Mutating a minibinder against a Bacillales methyltransferase

The target was a Bacillales methyltransferase, or possibly one domain of it: MMINNKDGKRRLFNADYRESLGQTSKAGLIIADPPYNLALEDWDVDFNFEELLAVISEKLDTGGSALIFNILPNVLEMHQLAEKMGLHVQDLLIWIKPNFPVRYLRKKGYVNKNREFILWVSKSKIPHFQLKPDETYHKGVFDYPSPAFTSDSAVFPYQKPRALIDDLIQRHSQPFDLVLDLFAGSGIVAKSCKQWNRRYIGYEIDEKQFNKIVLD

The starting minibinder had this sequence: SKLRDESRERIREVLPDASEDELNLVVNIAIFFVLNLYDEEMPMEESVSDLKDFMKDNGVKVEISKDEVREIINIVREVIKELRERKKARR

Backbone model:
């Protein structure tokens, strides 16, 4: 099952992300927020990161990047797999959550849990990357608040802030590039693509979640 | 989500009169707390006080007693434990 927005620049499929191999277009940017393999969801068991990276390798255009959200152990695994496949690991980007509720963190130990990781891989050694106006260097760190708690089960605990997605899309793609969203979730990448004039193809396997996403 | 669904089912019994939205919010906050903030080496009563305050900070308006909060923490801990044991049994 598929939906389009009116001008056909944004498409969403109720399908497994591997169905992207059936599309002929290559992407300038792939955003992937796959399962973390924590066994807390039906789909969060035995996710195959090697298959994910193989799809990414096939679907990236020459100047393209993939940005893959995950926990540290899985990022370390993907780093090794990507190198074996000839993808270029550019960096590990960090999302710092300034609103993480530190005052309630009681672990005797020391390290704040206010971070999530984004593995940046590319097809070529030097992919497209854009500094914002007046930047000399980018720190590789993104300070954006987590979204507030809601009663909506579809967004918790997995939703990323819109501003983070906007920032990543602007830096790692150009206007009118195809952005491929392998695990669409709330549809937040589609919303960012609409705002920043990128083309979009997304995949969401859960029919209930797919039906909640609006492309217009 | 099995964690959310199984926790919600049991937490409904602790909070039978909460609206659907209130229950969902409490469940989401409690899961976050247990996964990210809770330390089983701390006295339970401190964790109970913390979760009670954390729920208020995040928009929970229904009054939930300390005994009810304690049950909620233990429910989420039990569900996590049960789910992880099921995963081990499949391997």
């Amino acid at each position: 099952m598929m939906i389009n927005n009116k001008d056909g620049k944004r498409r969403l499929f109720n399908a497994d992300y591997r169905e992207s191999l059936g599309q002929t277009s290559k992407a300038g940017l792939i955003i992937a927020d796959p399962p973390y393999n924590l066994a807390l969801e039906d789909w969060d068991v035995d996710f195959n990161f090697e298959e994910l990276l193989a799809v990414i390798s096939e679907k990236l255009d020459t100047g393209g990047s993939a940005l893959i959200f995950n926990i540290l152990p899985n990022v370390l695994e993907m780093h090794q797999l990507a190198e074996k496949m000839g993808l270029h690991v550019q960096d590990l980007l960090i999302w710092i959550k300034p609103n993480f509720p530190v005052r309630y963190l009681r672990k005797k130990g020391y390290v704040n849990k206010n971070r999530e990781f984004i593995l940046w891989v590319s097809k070529s050694k030097i992919p497209h990357f854009q500094l914002k106006p007046d930047e000399t260097y980018h720190k590789g760190v993104f300070d954006y608040p987590s979204p507030a708690f809601t009663s909506d089960s579809a967004v918790f605990p997995y939703q990323k802030p819109r501003a983070l997605i906007d920032d990543l899309i602007q830096r790692h793609s150009q206007p009118f590039d195809l952005v491929l969203d392998l695990f669409a979730g709330s549809g937040i990448v589609a919303k960012s693509c609409k705002q920043w004039n990128r083309r979009y193809i997304g995949y969401e396997i859960d029919e209930k979640q797919f039906n909640k996403i609006v492309l217009d | 989500s099995k964690l959310r669904d199984e926790s919600r089912e049991r937490i409904r019994e602790v909070l039978p009169d909460a609206s659907e939205d209130e229950l969902n919010l409490v469940v989401n906050i409690a899961i976050f707390f247990v996964l990210n903030l809770y330390d089983e080496e701390m006295p339970m009563e401190e964790s109970v006080s913390d979760l009670k305050d954390f729920m208020k900070d995040n928009g929970v308006k229904v009054e939930i007693s300390k005994d009810e909060v304690r049950e909620i923490i233990n429910i989420v801990r039990e569900v996590i434990k049960e789910l992880r044991e099921r995963k081990k049994a499949r391997r």

All structures and effects on binding were computed, not measured, with a model judging each interface.

The first mutant changed binder leucine 3 to alanine, leucine 25 to phenylalanine, glutamate 41 to lysine and leucine 83 to glutamate. Leu25 had rested on target Phe149 and Thr150, Leu3 and Leu83 had grazed target Leu40, and binder Glu41 had no steady partner. The predicted loss was large. No reliable complex emerged, so no single mutation could be blamed.

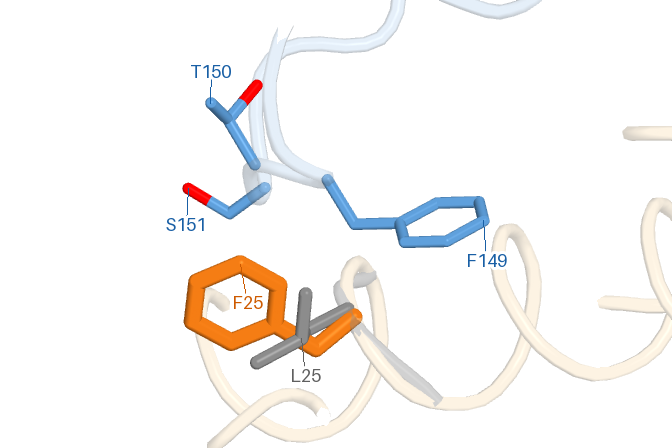
Leucine 25 to phenylalanine, overlaid on the parent pose, with the old side chain gray, the new one orange and target Phe149, Thr150 and Ser151 blue. In every panel, a dashed line is a polar contact in that particular model; the text counts only contacts that most of the models share.

Aspartate 50 to tyrosine was paired with arginine 90 to isoleucine. Of the two, only Asp50 had engaged the target, touching Tyr104 and forming a salt bridge with Arg106. The mutant underperformed in silico. Tyrosine still met target Tyr104 but could not supply the salt bridge, a likely reason for the loss.

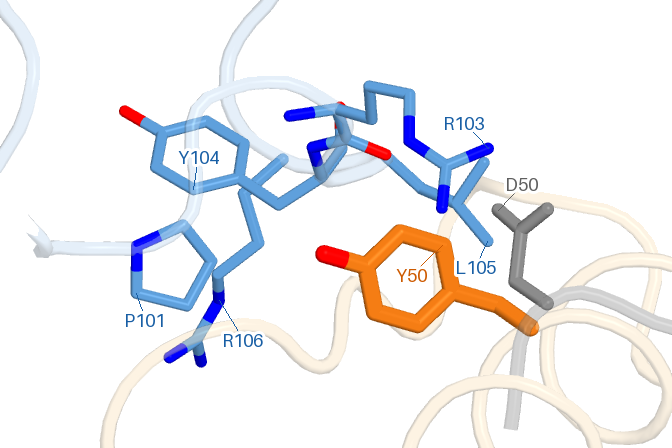
Aspartate 50 to tyrosine, near target Tyr104 and Arg106.

Next came arginine 4 to tryptophan, methionine 42 to aspartate, aspartate 50 to tryptophan and glutamate 63 to proline. On the target, Arg4 had touched Ser153, and Met42 and Asp50 had met Arg106, while binder Glu63 was free. The set was expected to hurt. Trp4 reached target Phe156, and the new Asp42 and Trp50 engaged target Arg103. These additions apparently failed to offset leaving Arg106 and loosening binder Leu37 from target Pro101 and Tyr104.

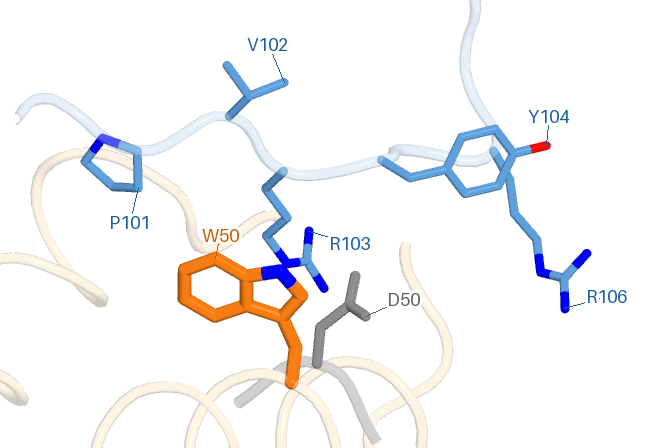
Aspartate 50 to tryptophan, near target Pro101, Arg103 and Arg106.

Leucine 37 to alanine was combined with aspartate 53 to histidine. Leu37 had nestled among target Phe100, Pro101, Tyr104 and Leu105, and Asp53 had also leaned on Tyr104. This mutant was expected to be a much weaker binder. It could not be placed reliably on the target, perhaps because alanine left the hydrophobic patch unfilled, although the histidine may have contributed.

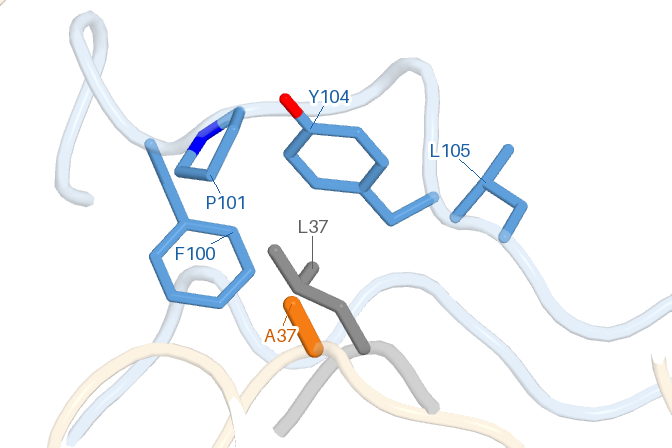
Leucine 37 to alanine, among target Phe100, Pro101, Tyr104 and Leu105.

Aspartate 39 to glutamate and arginine 91 to phenylalanine altered two loop residues. Asp39 had touched target Lys107, and Arg91 had formed a salt bridge with target Asp46. The pair underperformed badly in silico. There was no trustworthy pose to explain why.

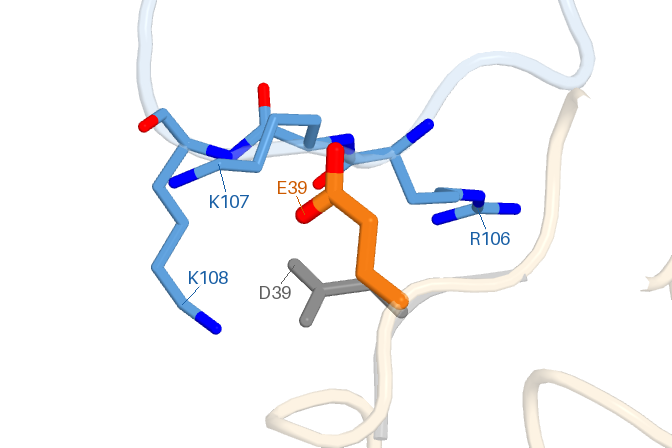
Aspartate 39 to glutamate, overlaid on the parent pose beside target Arg106, Lys107 and Lys108.

Another mutant carried phenylalanine 32 to histidine, leucine 37 to tryptophan, asparagine 58 to leucine and lysine 87 to serine. Phe32 and Leu37, in the second helix, had shared target Phe100 and Pro101, while Asn58 had touched target Phe149 and Lys87 target Ala39. A predicted loss followed. His32 retained only target Phe149 and Trp37 only target Phe100, suggesting that a polar ring and a bulky one fitted this nonpolar surface less well.

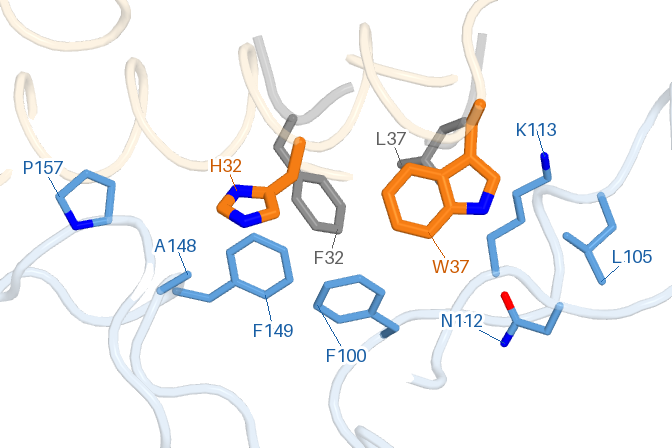
Leucine 37 to tryptophan and phenylalanine 32 to histidine, near target Phe100, Leu105 and Phe149.

Glutamate 6 to glutamine removed a charge in the first helix, at a position with no steady target contact. Predicted binding was essentially unchanged. Glutamine found no partner either, and the starting design remained the parent sequence.

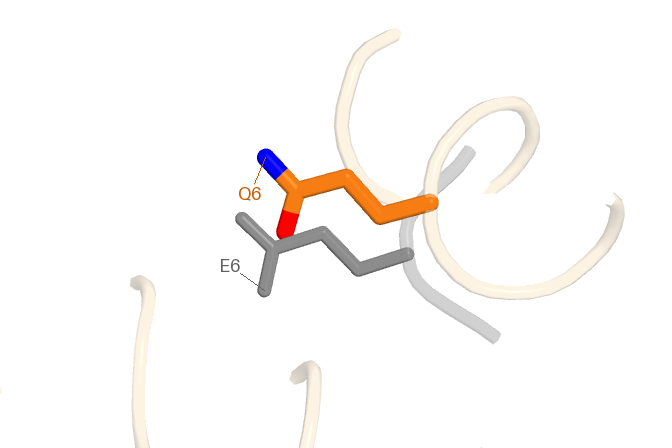
Glutamate 6 to glutamine, with no target residue close enough to draw.

Glutamate 6 to glutamine then appeared with leucine 3 to arginine, arginine 4 to phenylalanine and glutamate 46 to arginine. Arg4 had touched target Ser153, while Leu3 and Glu46 had only brushed target Leu40 and Arg106, respectively. The mutant outperformed in silico and became the parent sequence. Phe4 lay against target Leu40, Glu41 and Phe156, Arg3 reached target Ser153, and binder Leu37 gained a backbone hydrogen bond to target Arg106. Seating an aromatic ring among nonpolar side chains plausibly helped, but its contribution was not isolated.

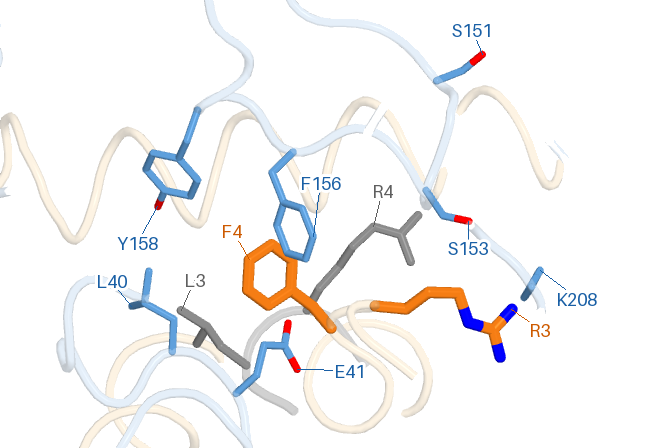
Arginine 4 to phenylalanine and leucine 3 to arginine, near target Leu40, Glu41, Ser153 and Phe156.

Lysine 66 to arginine affected a fourth-helix residue that had not engaged the target. The mutation was neutral in silico and was not kept. Arginine preserved the charge and likewise stayed out of the interface.

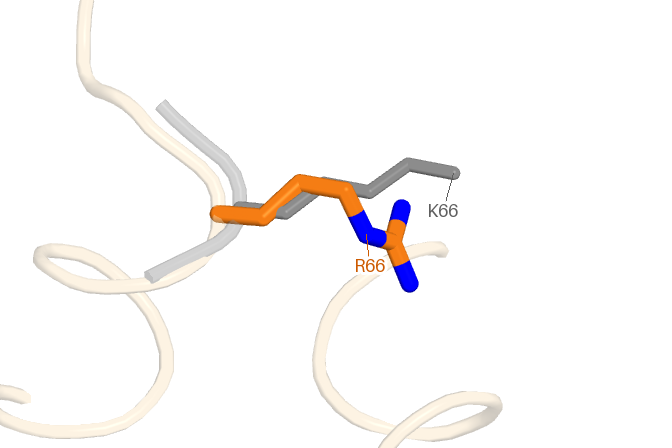
Lysine 66 to arginine, with no target residue close enough to draw.

Leucine 83 to valine shortened a fourth-helix side chain that by now lay along target Ala39, Leu40, Glu41 and Asp42. It brought a predicted gain and entered the parent sequence. Valine gave up Leu40, but binder Phe4 reached target Pro157 and binder Gln6 formed hydrogen bonds with target Glu41. The smaller residue may have let the binder's amino-terminal region settle against this target loop.

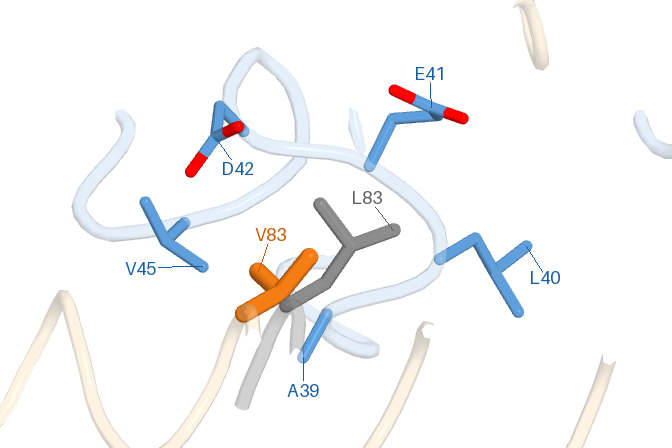
Leucine 83 to valine, beside target Ala39, Leu40, Glu41 and Asp42.

Arginine 8 to histidine accompanied methionine 42 to valine. Arg8 had lacked a steady partner, and Met42 had rested on target Arg106. The result was expected to be a stronger binder, and both mutations were carried forward. Val42 kept the same partner and His8 found none, so local contacts did not explain the gain. It may have been indirect, since binder Lys2 now touched target Trp43 and binder Arg3 formed a salt bridge with target Asp206.

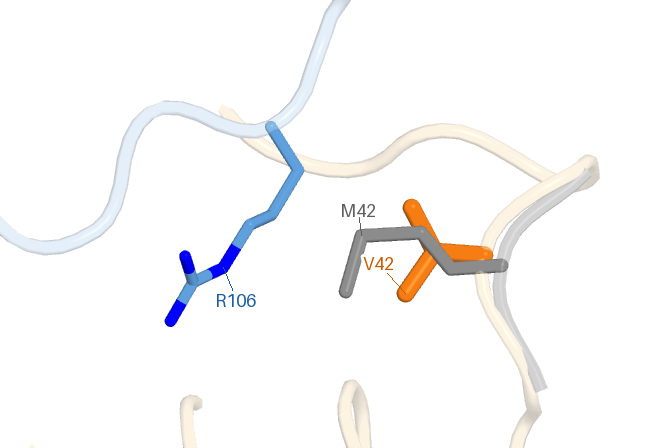
Methionine 42 to valine, beside target Arg106.

The next mutant combined lysine 2 to arginine, leucine 35 to isoleucine, phenylalanine 54 to methionine and lysine 87 to asparagine. Lys2 had sat among target Pro34, Pro35, Trp43 and Pro157, and Leu35 against target Leu38 and Leu40. Phe54 had spanned target Pro101, Tyr104 and Phe149, and Lys87 had paired with target Asp46. Together the mutations were expected to hurt. Arg2 lost the target prolines, Ile35 lost Leu38, Met54 lost Pro101 and Asn87 lost the salt bridge, so the cost may have been shared.

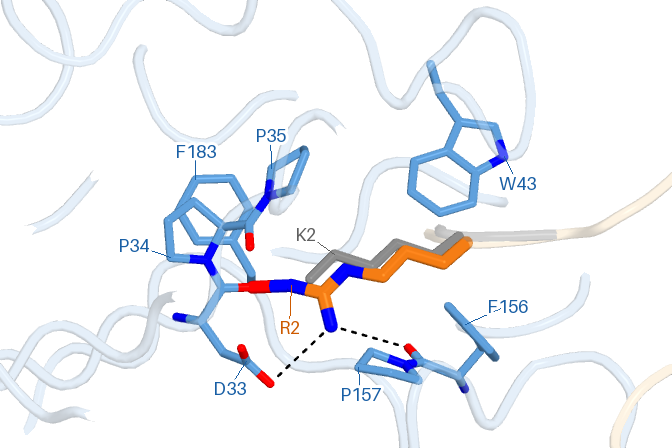
Lysine 2 to arginine, among target Asp33, Pro34, Pro35, Trp43 and Pro157.

Phenylalanine 54 to tyrosine and lysine 87 to alanine revisited the ring beside target Phe149 and the partner of target Asp46. Neither a gain nor a loss was predicted, and the parent sequence stayed. Tyrosine kept the ring's contacts, while alanine touched target Val45 without a salt bridge, suggesting that this bridge was dispensable.

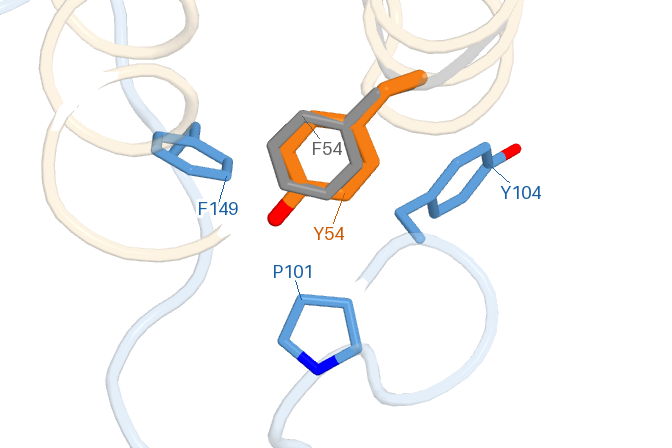
Phenylalanine 54 to tyrosine, among target Pro101, Tyr104 and Phe149.

Aspartate 5 to tyrosine replaced a first-helix residue whose backbone had hydrogen-bonded to target Glu41. The mutant underperformed in silico. The ring lay on target Glu41 and Trp43, but that hydrogen bond disappeared, binder Lys2 left Trp43, and binder Arg3 lost its salt bridge to target Asp206. The added bulk probably disturbed its neighbors.

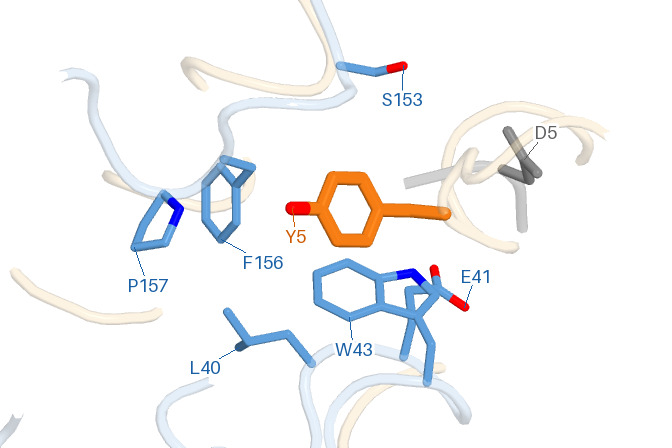
Aspartate 5 to tyrosine, near target Glu41 and Trp43.

Phenylalanine 54 to tyrosine returned with glutamate 71 to arginine. Phe54 had contacted target Pro101, Tyr104 and Phe149, whereas Glu71 had no steady partner. The outcome was a large predicted loss. Tyr54 now missed Phe149, and binder Lys2 and Arg3 lost their respective links to target Trp43 and Asp206. Because tyrosine had been tolerated earlier, the charge reversal or the combination seemed responsible, though Arg71 made no target contact that would explain it.

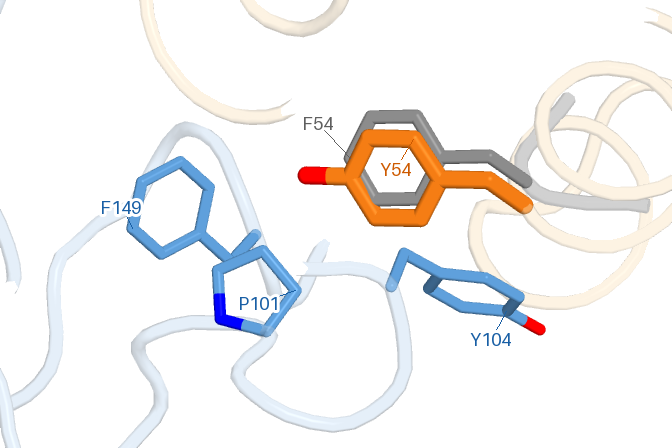
Phenylalanine 54 to tyrosine in this mutant, with target Pro101, Tyr104 and Phe149.

Lysine 2 to arginine was also tried with glutamine 6 to tyrosine, arginine 46 to glutamate and methionine 55 to leucine. Lys2 had hydrogen-bonded to the backbone of target Asp33, and Gln6 to target Glu41 and Asp42. Arg46 had been near the like charge of target Arg106, and Met55 had no steady contact. The mutant was expected to be a weaker binder. Glu46 gained a salt bridge to Arg106, but Arg2 made only glancing contacts and Tyr6 lost the hydrogen bonds to Glu41, which probably outweighed it.

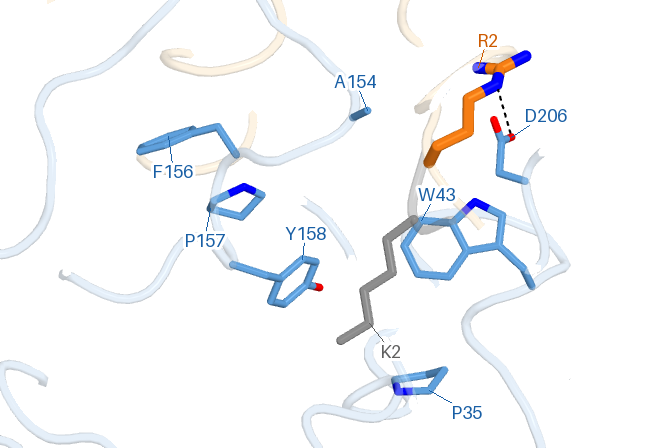
Lysine 2 to arginine, near target Trp43, Ala154 and Asp206.

Asparagine 36 to glutamine came with arginine 86 to phenylalanine. Asn36 had rested on target Phe100, and Arg86 had formed a salt bridge with target Asp42. These mutations were expected to hurt greatly. The binder shifted, with Gln36 only skimming the target and Phe86 finding no partner. Either the longer amide or the missing charge could have caused the movement.

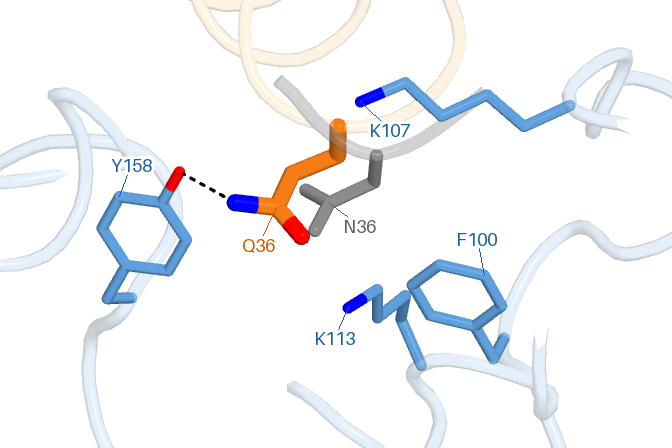
Asparagine 36 to glutamine, near target Phe100, Lys113 and Tyr158.

Leucine 37 to threonine was made alone. The leucine had covered target Phe100, Pro101, Tyr104 and Leu105, with backbone hydrogen bonds to target Arg106 and Lys107. In silico, the mutant underperformed by a wide margin. Threonine kept only Tyr104 and lost the backbone bonds, suggesting that leucine both filled the patch and held the main chain in position.

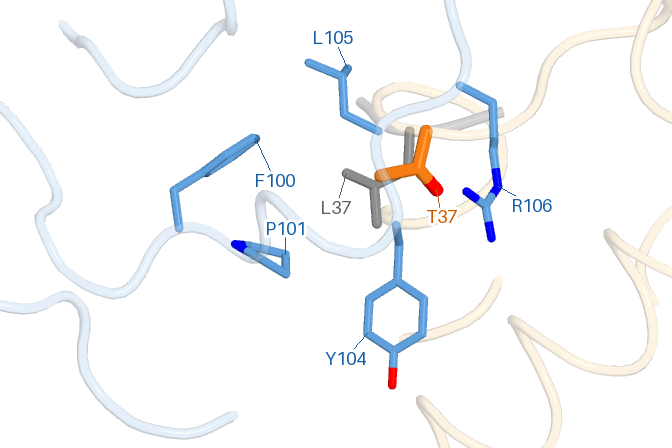
Leucine 37 to threonine, among target Phe100, Pro101, Tyr104, Leu105 and Arg106.

The best design therefore carried leucine 3 to arginine, arginine 4 to phenylalanine, glutamate 6 to glutamine, arginine 8 to histidine, methionine 42 to valine, glutamate 46 to arginine and leucine 83 to valine. Its interface was modelled with confidence, and it was expected to be a much stronger binder than the starting design.

Its sequence was: SKRFDQSHERIREVLPDASEDELNLVVNIAIFFVLNLYDEEVPMERSVSDLKDFMKDNGVKVEISKDEVREIINIVREVIKEVRERKKARR

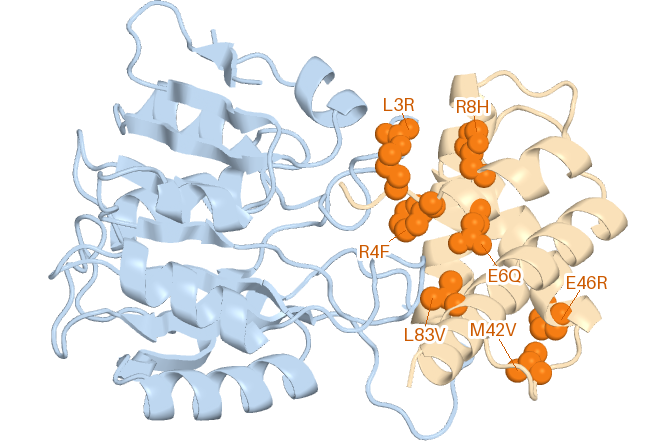
The final complex, with the target pale blue, the binder pale orange and the side chains that differ from the start as orange spheres.

Overall, the predictions favored a hydrophobic center in which binder Phe32, Leu37 and Phe54 covered the surface formed by target Phe100, Pro101, Tyr104 and Phe149. The evidence was clearest for Leu37, since every mutant with a smaller, more polar or bulkier residue there fared worse. Around this center they favored complementary charges, with binder Asp50 facing target Arg106 and binder Arg86 facing target Asp42, although neither was tested alone.

Along the target loop from Asp33 to Trp43, the predictions favored a binder with lysine at position 2, phenylalanine at 4, hydrogen-bonding Asp5 and Gln6, and a compact valine at 83, with Arg3 also reaching target Asp206. Of these, only Asp5 and Val83 were supported by single mutations. The changes to avoid were a large ring at position 5 and, less certainly, arginine at position 2 or an aromatic residue in place of Asp50 or Arg86. New contacts often brought no predicted benefit when they came at the expense of established ones.